The target is an MPN domain-containing protein from Gammaproteobacteria, and the binder is a nanobody.

Target sequence: MNLLRPRIALLEYEVFMVVFLDSQHKVIAIEEMFRGSISSASVYPREVAKAVLMHNAVAVIFAHNHPSGQTDPSLADKDITHALMNALSLFDVRVLDHFIFGAGPTVSMAERGML
Starting binder sequence: QVQLQESGGGLVQAGGSLRLSCAASGSIETVLLMGWYRQAPGKEREFVAGILYGGSTNYADSVKGRFTISRDNAKNTVYLQMNSLKPEDTAVYYCAVLALIIRRGPGGGFSIEQYWGQGTQVTVSS

The two are predicted to dock like this:
Amino acid sequence: MNLLRPRIALLEYEVFMVVFLDSQHKVIAIEEMFRGSISSASVYPREVAKAVLMHNAVAVIFAHNHPSGQTDPSLADKDITHALMNALSLFDVRVLDHFIFGAGPTVSMAERGML
Amino acid sequence: QVQLQESGGGLVQAGGSLRLSCAASGSIETVLLMGWYRQAPGKEREFVAGILYGGSTNYADSVKGRFTISRDNAKNTVYLQMNSLKPEDTAVYYCAVLALIIRRGPGGGFSIEQYWGQGTQVTVSS
Repeated sequence: MNLLRPRIALLEYEVFMVVFLDSQHKVIAIEEMFRGSISSASVYPREVAKAVLMHNAVAVIFAHNHPSGQTDPSLADKDITHALMNALSLFDVRVLDHFIFGAGPTVSMAERGML
Repeated sequence: QVQLQESGGGLVQAGGSLRLSCAASGSIETVLLMGWYRQAPGKEREFVAGILYGGSTNYADSVKGRFTISRDNAKNTVYLQMNSLKPEDTAVYYCAVLALIIRRGPGGGFSIEQYWGQGTQVTVSS
């Protein structure tokens, strides 16, 4: 039997989402922060930090997709995650995870030891 | 456990309209992304439309201008208004969501999970 797994590319472009959490880990807000290729040139830690302070968040979760559907984190994903962690650490805001979703199972960068 | 319930499918003549609904229920902290896929006989499942929590939308080129996606965050429900239907729109339409799950108790944590509905048939006769 030829089993073709469905591809879940819910978006035709890359989107970078931030989930903002309070001290009780309740979701305060969810924002689509960036569109297009996710890189240091398109994701701005300054804008994420501004949003964190605006929401009074103490923790965040990042999530983004790859339009190809593959969910292995790229070097660029790792680089931008670390840049955001460094920026937010100045405000004592914790990055709890970065999820990559696509056609297969969602990947947690924290579970892979990449944070 | 998350469950998706689609409704609103059926038989319609070309040029007609249908409105699909999908309600997500169960142990959901929030739904980040909701959307619709379709699968015609003998073809791969293809993206139709998606909508983010904040309302940003995306459409497949083949449906742009004819279909409109919307969501009700309070009800965790997504809608697909399908206008100017064509025979090539005939397919089983599947609801899909990306949900944030926050687990309580020992071994708690966060996860983001994808869920699919069981599908609803849309048939467009010429």

Every structure here is computed, and every verdict on binding is a prediction about the interface, not a measurement.

The first variant carries two mutations, Glu29Phe in CDR1 and Leu100Trp in CDR3. In the starting design, Glu29 only grazes the target's Val27, while Leu100 lies lightly against the target's Val19, Val27 and Ile61. Annotation for the binder: the pair is predicted to make it bind the target far worse. Neither new side chain settles into a reliable modelled position, so there are no new contacts to read. Two bulky aromatic rings may need more room than this patch offers, but the variant cannot say which one does the harm. The starting design remains the best so far.

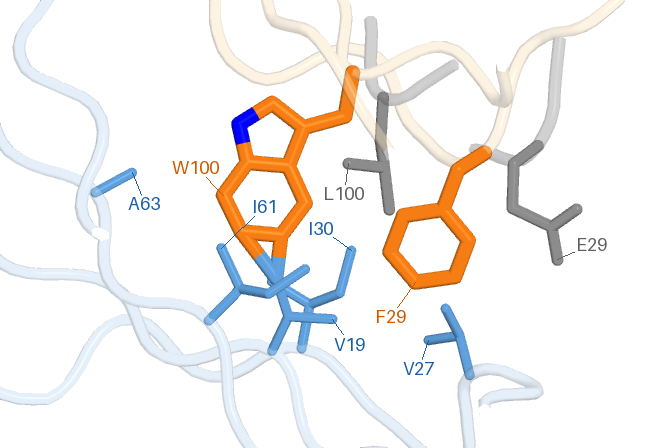
Close-up of Glu29Phe and Leu100Trp, with the old side chains in gray, the new ones in orange and the target's Val19, Val27, Ile30, Ile61 and Ala63 in blue. The close-ups each come from a single predicted structure, whose polar contacts are dashed; the discussion ignores those that don't recur across predictions.

Now take three mutations in CDR1: Glu29Gln, Leu32Met and Leu33Trp. Glu29 is the residue grazing the target's Val27; Leu32 rests on the target's Ile30, and Leu33 on its Leu10 and Leu11. In the presence of these three mutations, predicted binding to the target appears enhanced, and the variant becomes the best design so far. Gln29 now packs against Val27, Met32 reaches Met17 as well as Ile30, and Trp33 keeps both leucines. Nearby, the binder's Leu98 gains Leu10, Gln114 trades Ile8 for Leu10, and Phe47 loses Leu10. A likely reason is that the larger nonpolar side chains at 32 and 33 cover more of a greasy surface, though the three mutations are not separated.

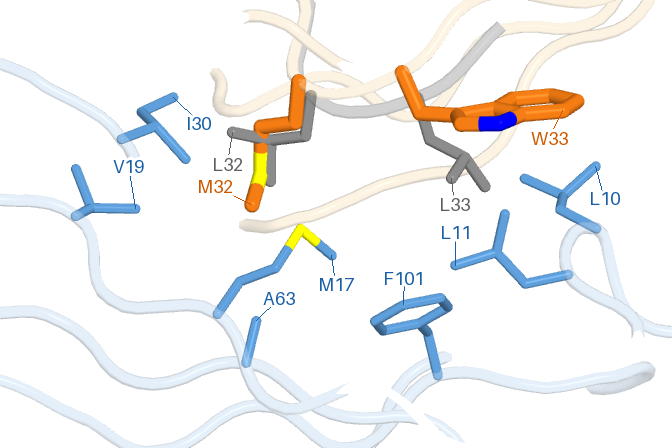
Close-up of Leu32Met and Leu33Trp beside the target's Leu10, Leu11, Met17, Val19, Ile30, Ala63 and Phe101.

The next variant changes Leu52Pro in CDR2, with Val97Lys and Ile112Tyr in CDR3. Leu52 packs against the target's Met17 and Glu32, and Val97 just reaches Leu10. Ile112 sits on Phe99, while its backbone hydrogen-bonds to Thr106. Bottom line on the trio: far poorer predicted binding, so the best design so far is unchanged. The model gives no trustworthy placement for any of the new residues. Lysine would bring a charge close to nonpolar Leu10, which may be part of the trouble, but any of the three could be responsible.

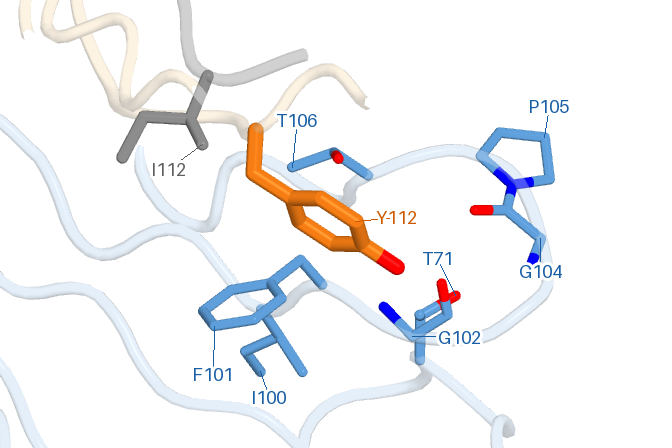
Close-up of Ile112Tyr, laid onto the earlier design's pose, near the target's Thr71, Ile100, Phe101, Gly102, Gly104, Pro105 and Thr106.

Ser56Asp in CDR2 is paired with Leu98Pro in CDR3. Ser56 hydrogen-bonds to the target's Arg35, and Leu98 packs between the binder and the target's Leu10 and Phe101. The thing to know about this pair is that it is predicted to weaken the interaction with the target greatly; the best design so far stands. Again no dependable pose emerges. An aspartate near Arg35 is reasonable on charge alone, so the smaller, more rigid proline is the easier suspect, but this remains an inference.

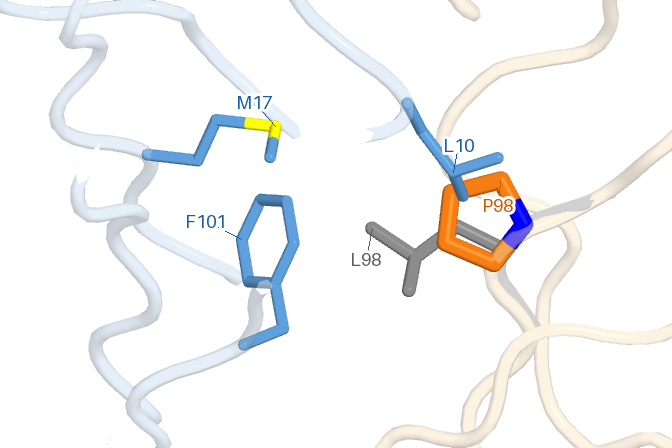
Close-up of Leu98Pro, laid onto the earlier design's pose, near the target's Leu10, Met17 and Phe101.

Two gentler CDR3 mutations come together here, Phe110Ile and Ile112Val. Phe110 packs on the target's His25 and Ile61; Ile112 has its contact with Phe99 and its backbone hydrogen bond to Thr106. Summary for the pair: a neutral change, as predicted, and it is not carried forward. Ile110 keeps Ile61 but gives up His25, while Val112 keeps everything Ile112 had. Elsewhere, the binder's Ser111 gains Phe99 and its Arg103 loses a salt bridge with the target's Glu111. Both new side chains are still nonpolar, which probably explains why so little is lost.

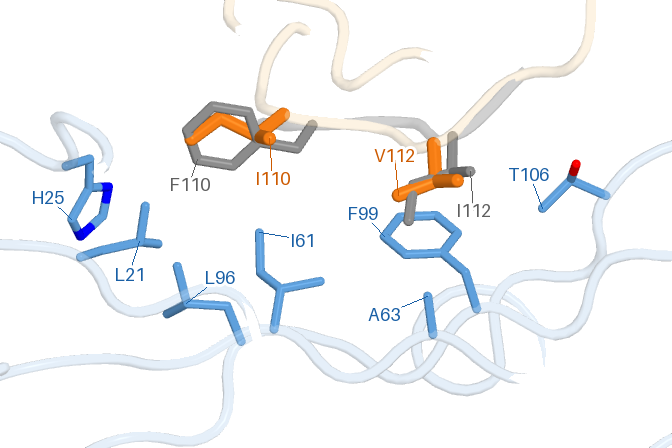
Close-up of Phe110Ile and Ile112Val with the target's Leu21, His25, Ile61, Ala63, Leu96, Phe99 and Thr106.

Ser111Lys and Tyr115Val also lie toward the end of CDR3. Ser111 makes only slight contact with the target's Phe99, and Tyr115 has no steady contact with the target at all. For this pair, the model expects binding to rise, and the variant becomes the best design so far. Yet Lys111 touches Phe99 as lightly as serine did, and Val115 still meets nothing on the target. The contacts do not explain the gain.

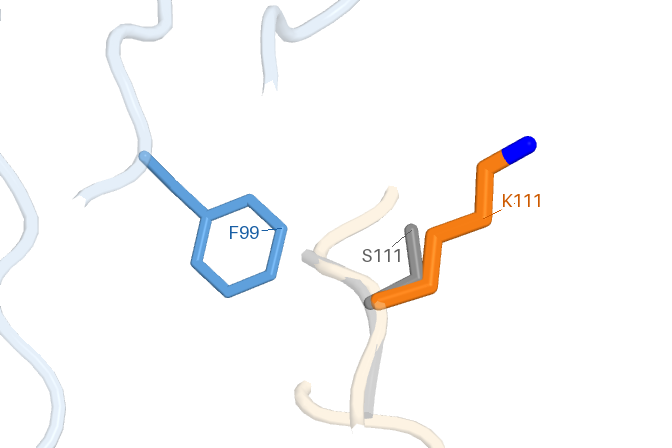
Close-up of Ser111Lys beside the target's Phe99.

The next variant places asparagine at two sites, Leu52Asn and Ile112Asn. Leu52 packs against the target's Glu32; Ile112 now touches Phe99 and Thr106, with its backbone hydrogen bond to Thr106 intact. Annotation for the binder: the pair is predicted to make it bind the target far worse, and the best design so far stays. Asn52 hydrogen-bonds to Glu32. Asn112 still lies on Phe99 and Thr106, but the backbone bond is gone, and two neighbors lose contacts: Arg45 with Ile8, and Gln114 with Leu10. A polar amide is probably a poor replacement for isoleucine against Phe99, although this variant alone does not isolate it.

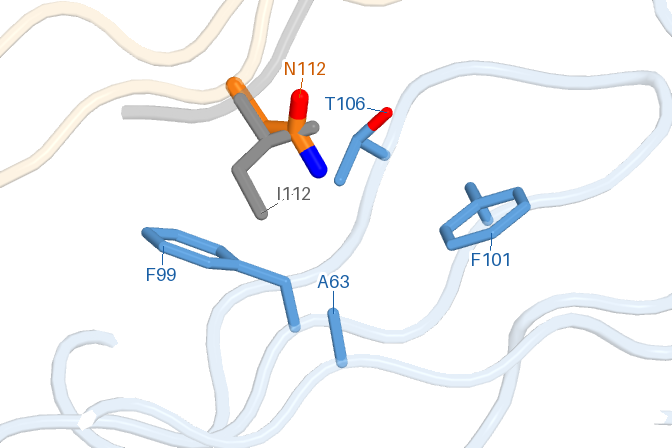
Close-up of Ile112Asn near the target's Ala63, Phe99, Phe101 and Thr106.

Tyr53Leu in CDR2 is joined by Arg103Thr in CDR3. Tyr53 packs on the target's Ile30, and Arg103 forms the salt bridge with the target's Glu111. In the presence of both mutations, predicted binding to the target appears diminished, so neither is kept. Leu53 still rests on Ile30, whereas Thr103 finds no steady partner. Threonine has no charge to offer Glu111, which may account for some of the loss; still, the neutral variant at 110 and 112 also lacked that salt bridge.

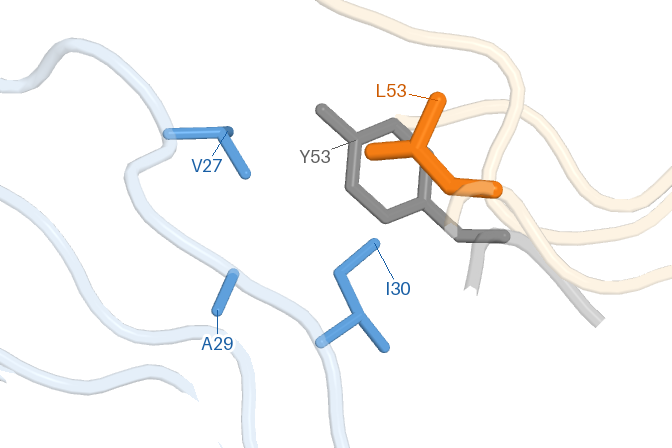
Close-up of Tyr53Leu near the target's Val27, Ala29 and Ile30.

Arg103Thr returns, this time with Gly54Val in CDR2. Gly54 has no steady contact with the target, and Arg103 again starts with its salt bridge to Glu111. Bottom line on the two: poorer predicted binding, and the best design so far holds its place. Val54 brushes Ile30 and Glu32, Thr103 is again without a partner, Arg45 gains Pro6, and Leu52 loses Glu32. Losing the charge pair is a plausible cost shared with the previous variant, but each time another mutation is present.

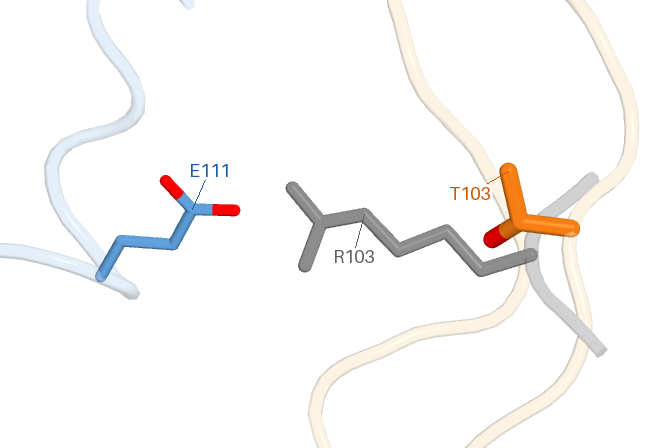
Close-up of Arg103Thr and the target's Glu111.

Three mutations follow: Trp33Arg, Tyr53Leu and Lys111Pro. Trp33 covers the target's Leu10 and Leu11, Tyr53 packs on Ile30, and Lys111 lightly touches Phe99. The thing to know about this combination is that it is predicted to weaken the interaction with the target greatly, leaving the best design so far in place. Arg33 makes no steady contact, Leu53 only skims Ile30, and Pro111 stays lightly on Phe99. The whole pose shifts: Tyr37 loses its hydrogen bond to the backbone of Leu10, Arg45 loses Ile8, and Leu98 loses Leu10. A charged arginine probably suits the two leucines badly.

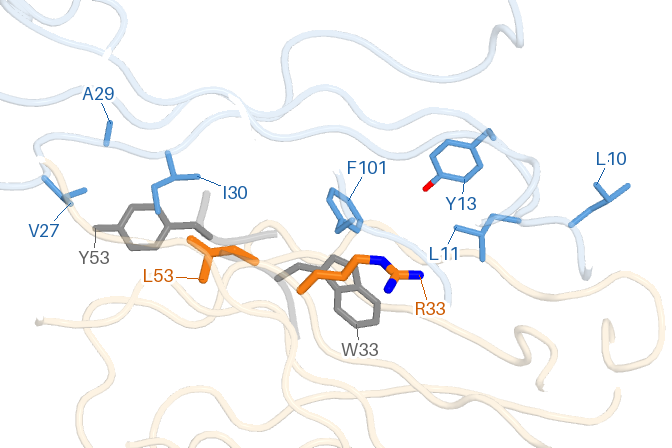
Close-up of Trp33Arg and Tyr53Leu near the target's Leu10, Leu11, Tyr13, Val27, Ala29, Ile30 and Phe101.

Leu98Ser, Lys111Gln and Ile112Ser all fall in CDR3. Leu98 packs on the target's Leu10 and Phe101, Lys111 grazes Phe99, and Ile112 packs on Phe99 and Thr106 while its backbone bonds to Thr106. Summary for the three: a large setback by prediction, and none is carried forward. No new side chain has a reliable modelled position. Small, polar serines replace two nonpolar side chains that face a nonpolar surface, a likely cause even though the mutations are not separated.

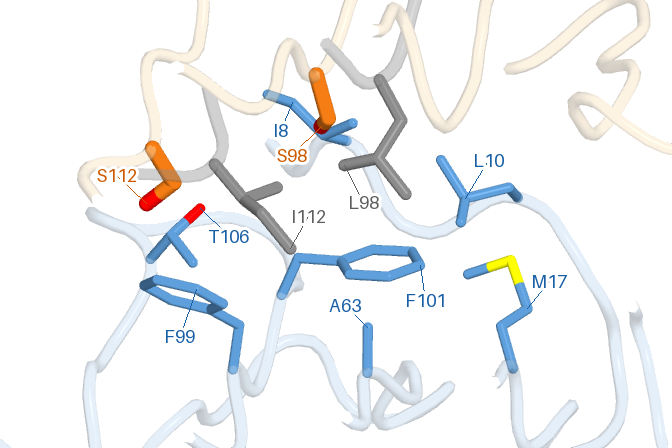
Close-up of Leu98Ser and Ile112Ser near the target's Ile8, Leu10, Met17, Ala63, Phe99, Phe101 and Thr106.

Consider Thr30Lys in CDR1 with Leu100Ile in CDR3. Thr30 packs on the target's Ile30, and Leu100 lightly touches Val19, Val27 and Ile61. For this pair, the model expects binding to fall sharply, so the best design so far is unchanged. That is surprising from the contacts: Lys30 packs on both Val27 and Ile30, Ile100 packs on Val19, and Ser56 gains a hydrogen bond to Arg35. Placing a charge among nonpolar residues may be costly, but the contacts themselves do not show why the drop is so large.

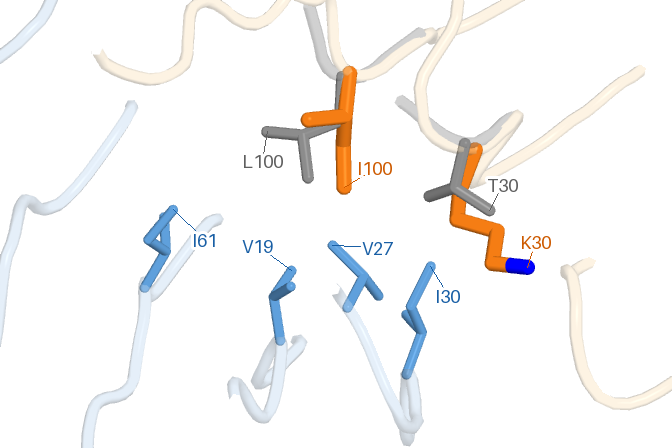
Close-up of Thr30Lys and Leu100Ile near the target's Val19, Val27, Ile30 and Ile61.

Met32Leu, Tyr53Leu and Asn58Asp arrive together. Met32 packs on the target's Met17 and Ile30, Tyr53 on Ile30, and Asn58 in CDR2 barely meets Tyr13 and Arg35. Annotation for the binder: the trio is predicted to make it bind the target far worse, and it is set aside. The binder adopts a different pose, in which Leu32 and Leu53 both lie on Phe99 while Asp58 packs on and hydrogen-bonds to His25. New contacts do not guarantee a better interface, and with the pose changed, no single mutation can be blamed.

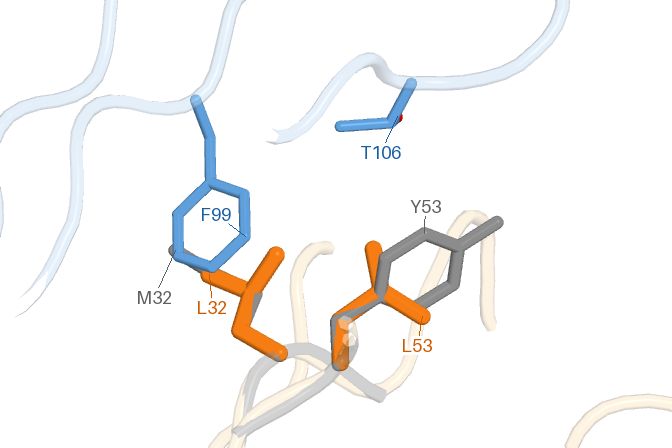
Close-up of Met32Leu and Tyr53Leu, with the old binder laid onto the new pose, near the target's Phe99 and Thr106.

Three nonpolar swaps in CDR3 follow: Ala96Ile, Leu98Phe and Phe110Val. Ala96 barely touches the target's Leu10, Leu98 packs on Leu10 and Phe101, and Phe110 fills a site lined by Leu21, His25, Ile61 and Leu96. In the presence of these mutations, predicted binding to the target appears greatly diminished; the best design so far remains. Ile96 loses its slight contact, Phe98 keeps both of its partners, and Val110 gives up Leu21 and His25 but picks up Phe99. The pose shifts, costing Arg103 its salt bridge, Ile112 its backbone bond to Thr106, and Arg45 its contact with Ile8. Some contacts are gained, including Met32 with Val19. The changes in side-chain size may disturb the fit, though which matters most is unclear.

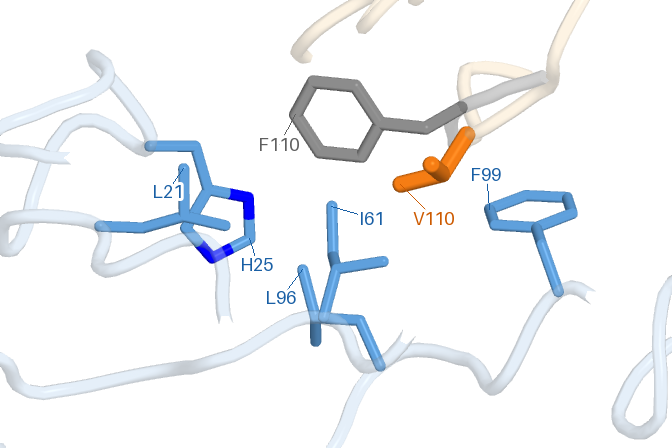
Close-up of Phe110Val near the target's Leu21, His25, Ile61, Leu96 and Phe99.

Trp33Tyr in CDR1 is combined with Leu52Asn in CDR2. Trp33 packs on the target's Leu10 and Leu11, and Leu52 on Glu32. Bottom line on the pair: improved predicted binding, and a new best design. Tyr33 keeps both leucines, Asn52 packs on Glu32 and also hydrogen-bonds to it, and Tyr53 gains Ala29. A polar asparagine probably suits the acidic Glu32 better than leucine does, but the share owed to Tyr33 is unknown.

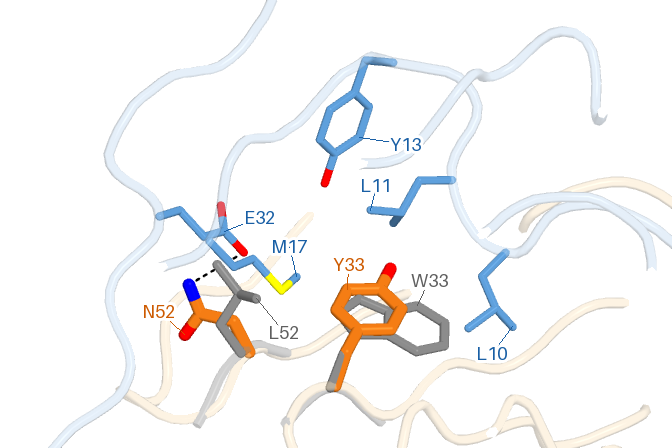
Close-up of Trp33Tyr and Leu52Asn near the target's Leu10, Leu11, Tyr13, Met17 and Glu32.

This last variant is the best design overall, and its binding is predicted to be far better than that of the starting design. It carries Glu29Gln, Leu32Met, Leu33Tyr, Leu52Asn, Ser111Lys and Tyr115Val.

Final binder sequence: QVQLQESGGGLVQAGGSLRLSCAASGSIQTVMYMGWYRQAPGKEREFVAGINYGGSTNYADSVKGRFTISRDNAKNTVYLQMNSLKPEDTAVYYCAVLALIIRRGPGGGFKIEQVWGQGTQVTVSS

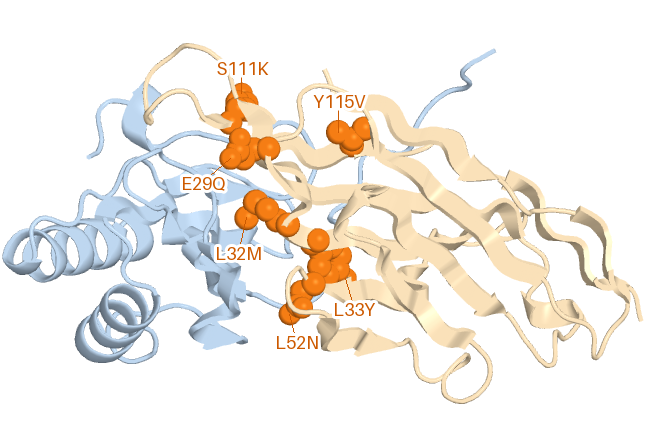
The whole final complex, with the target in pale blue, the binder in pale orange and the side chains that differ from the start shown as orange spheres.

What does this target want from a binder? The predictions favor a nonpolar core with a few well-placed polar contacts. At position 33, a large aromatic side chain over Leu10 and Leu11 does well, while arginine appears only in a much weaker variant. Methionine at 32 covers Met17 and Ile30. In CDR3, leucine at 98 is the safest choice: proline, serine and phenylalanine all accompany large predicted losses, though never alone. Position 112 wants a branched nonpolar side chain, since valine is tolerated beside Phe110Ile, whereas tyrosine, asparagine and serine all appear in much weaker variants. Position 110 also wants a nonpolar side chain, with phenylalanine or isoleucine better supported than valine.

At the polar edge, asparagine at 52 suits Glu32. Its earlier failure came alongside Ile112Asn, which makes the change at 112 the likelier culprit. Keeping Tyr53 and Arg103 is prudent, because replacing them never helps, though neither is tested alone. The side chains of Tyr37 and Gln114 also hydrogen-bond to the target's backbone, and they are best left in place until tested. Above all, the predictions advise against putting charge or small polar groups on the nonpolar center, and against counting contacts as proof of a better fit.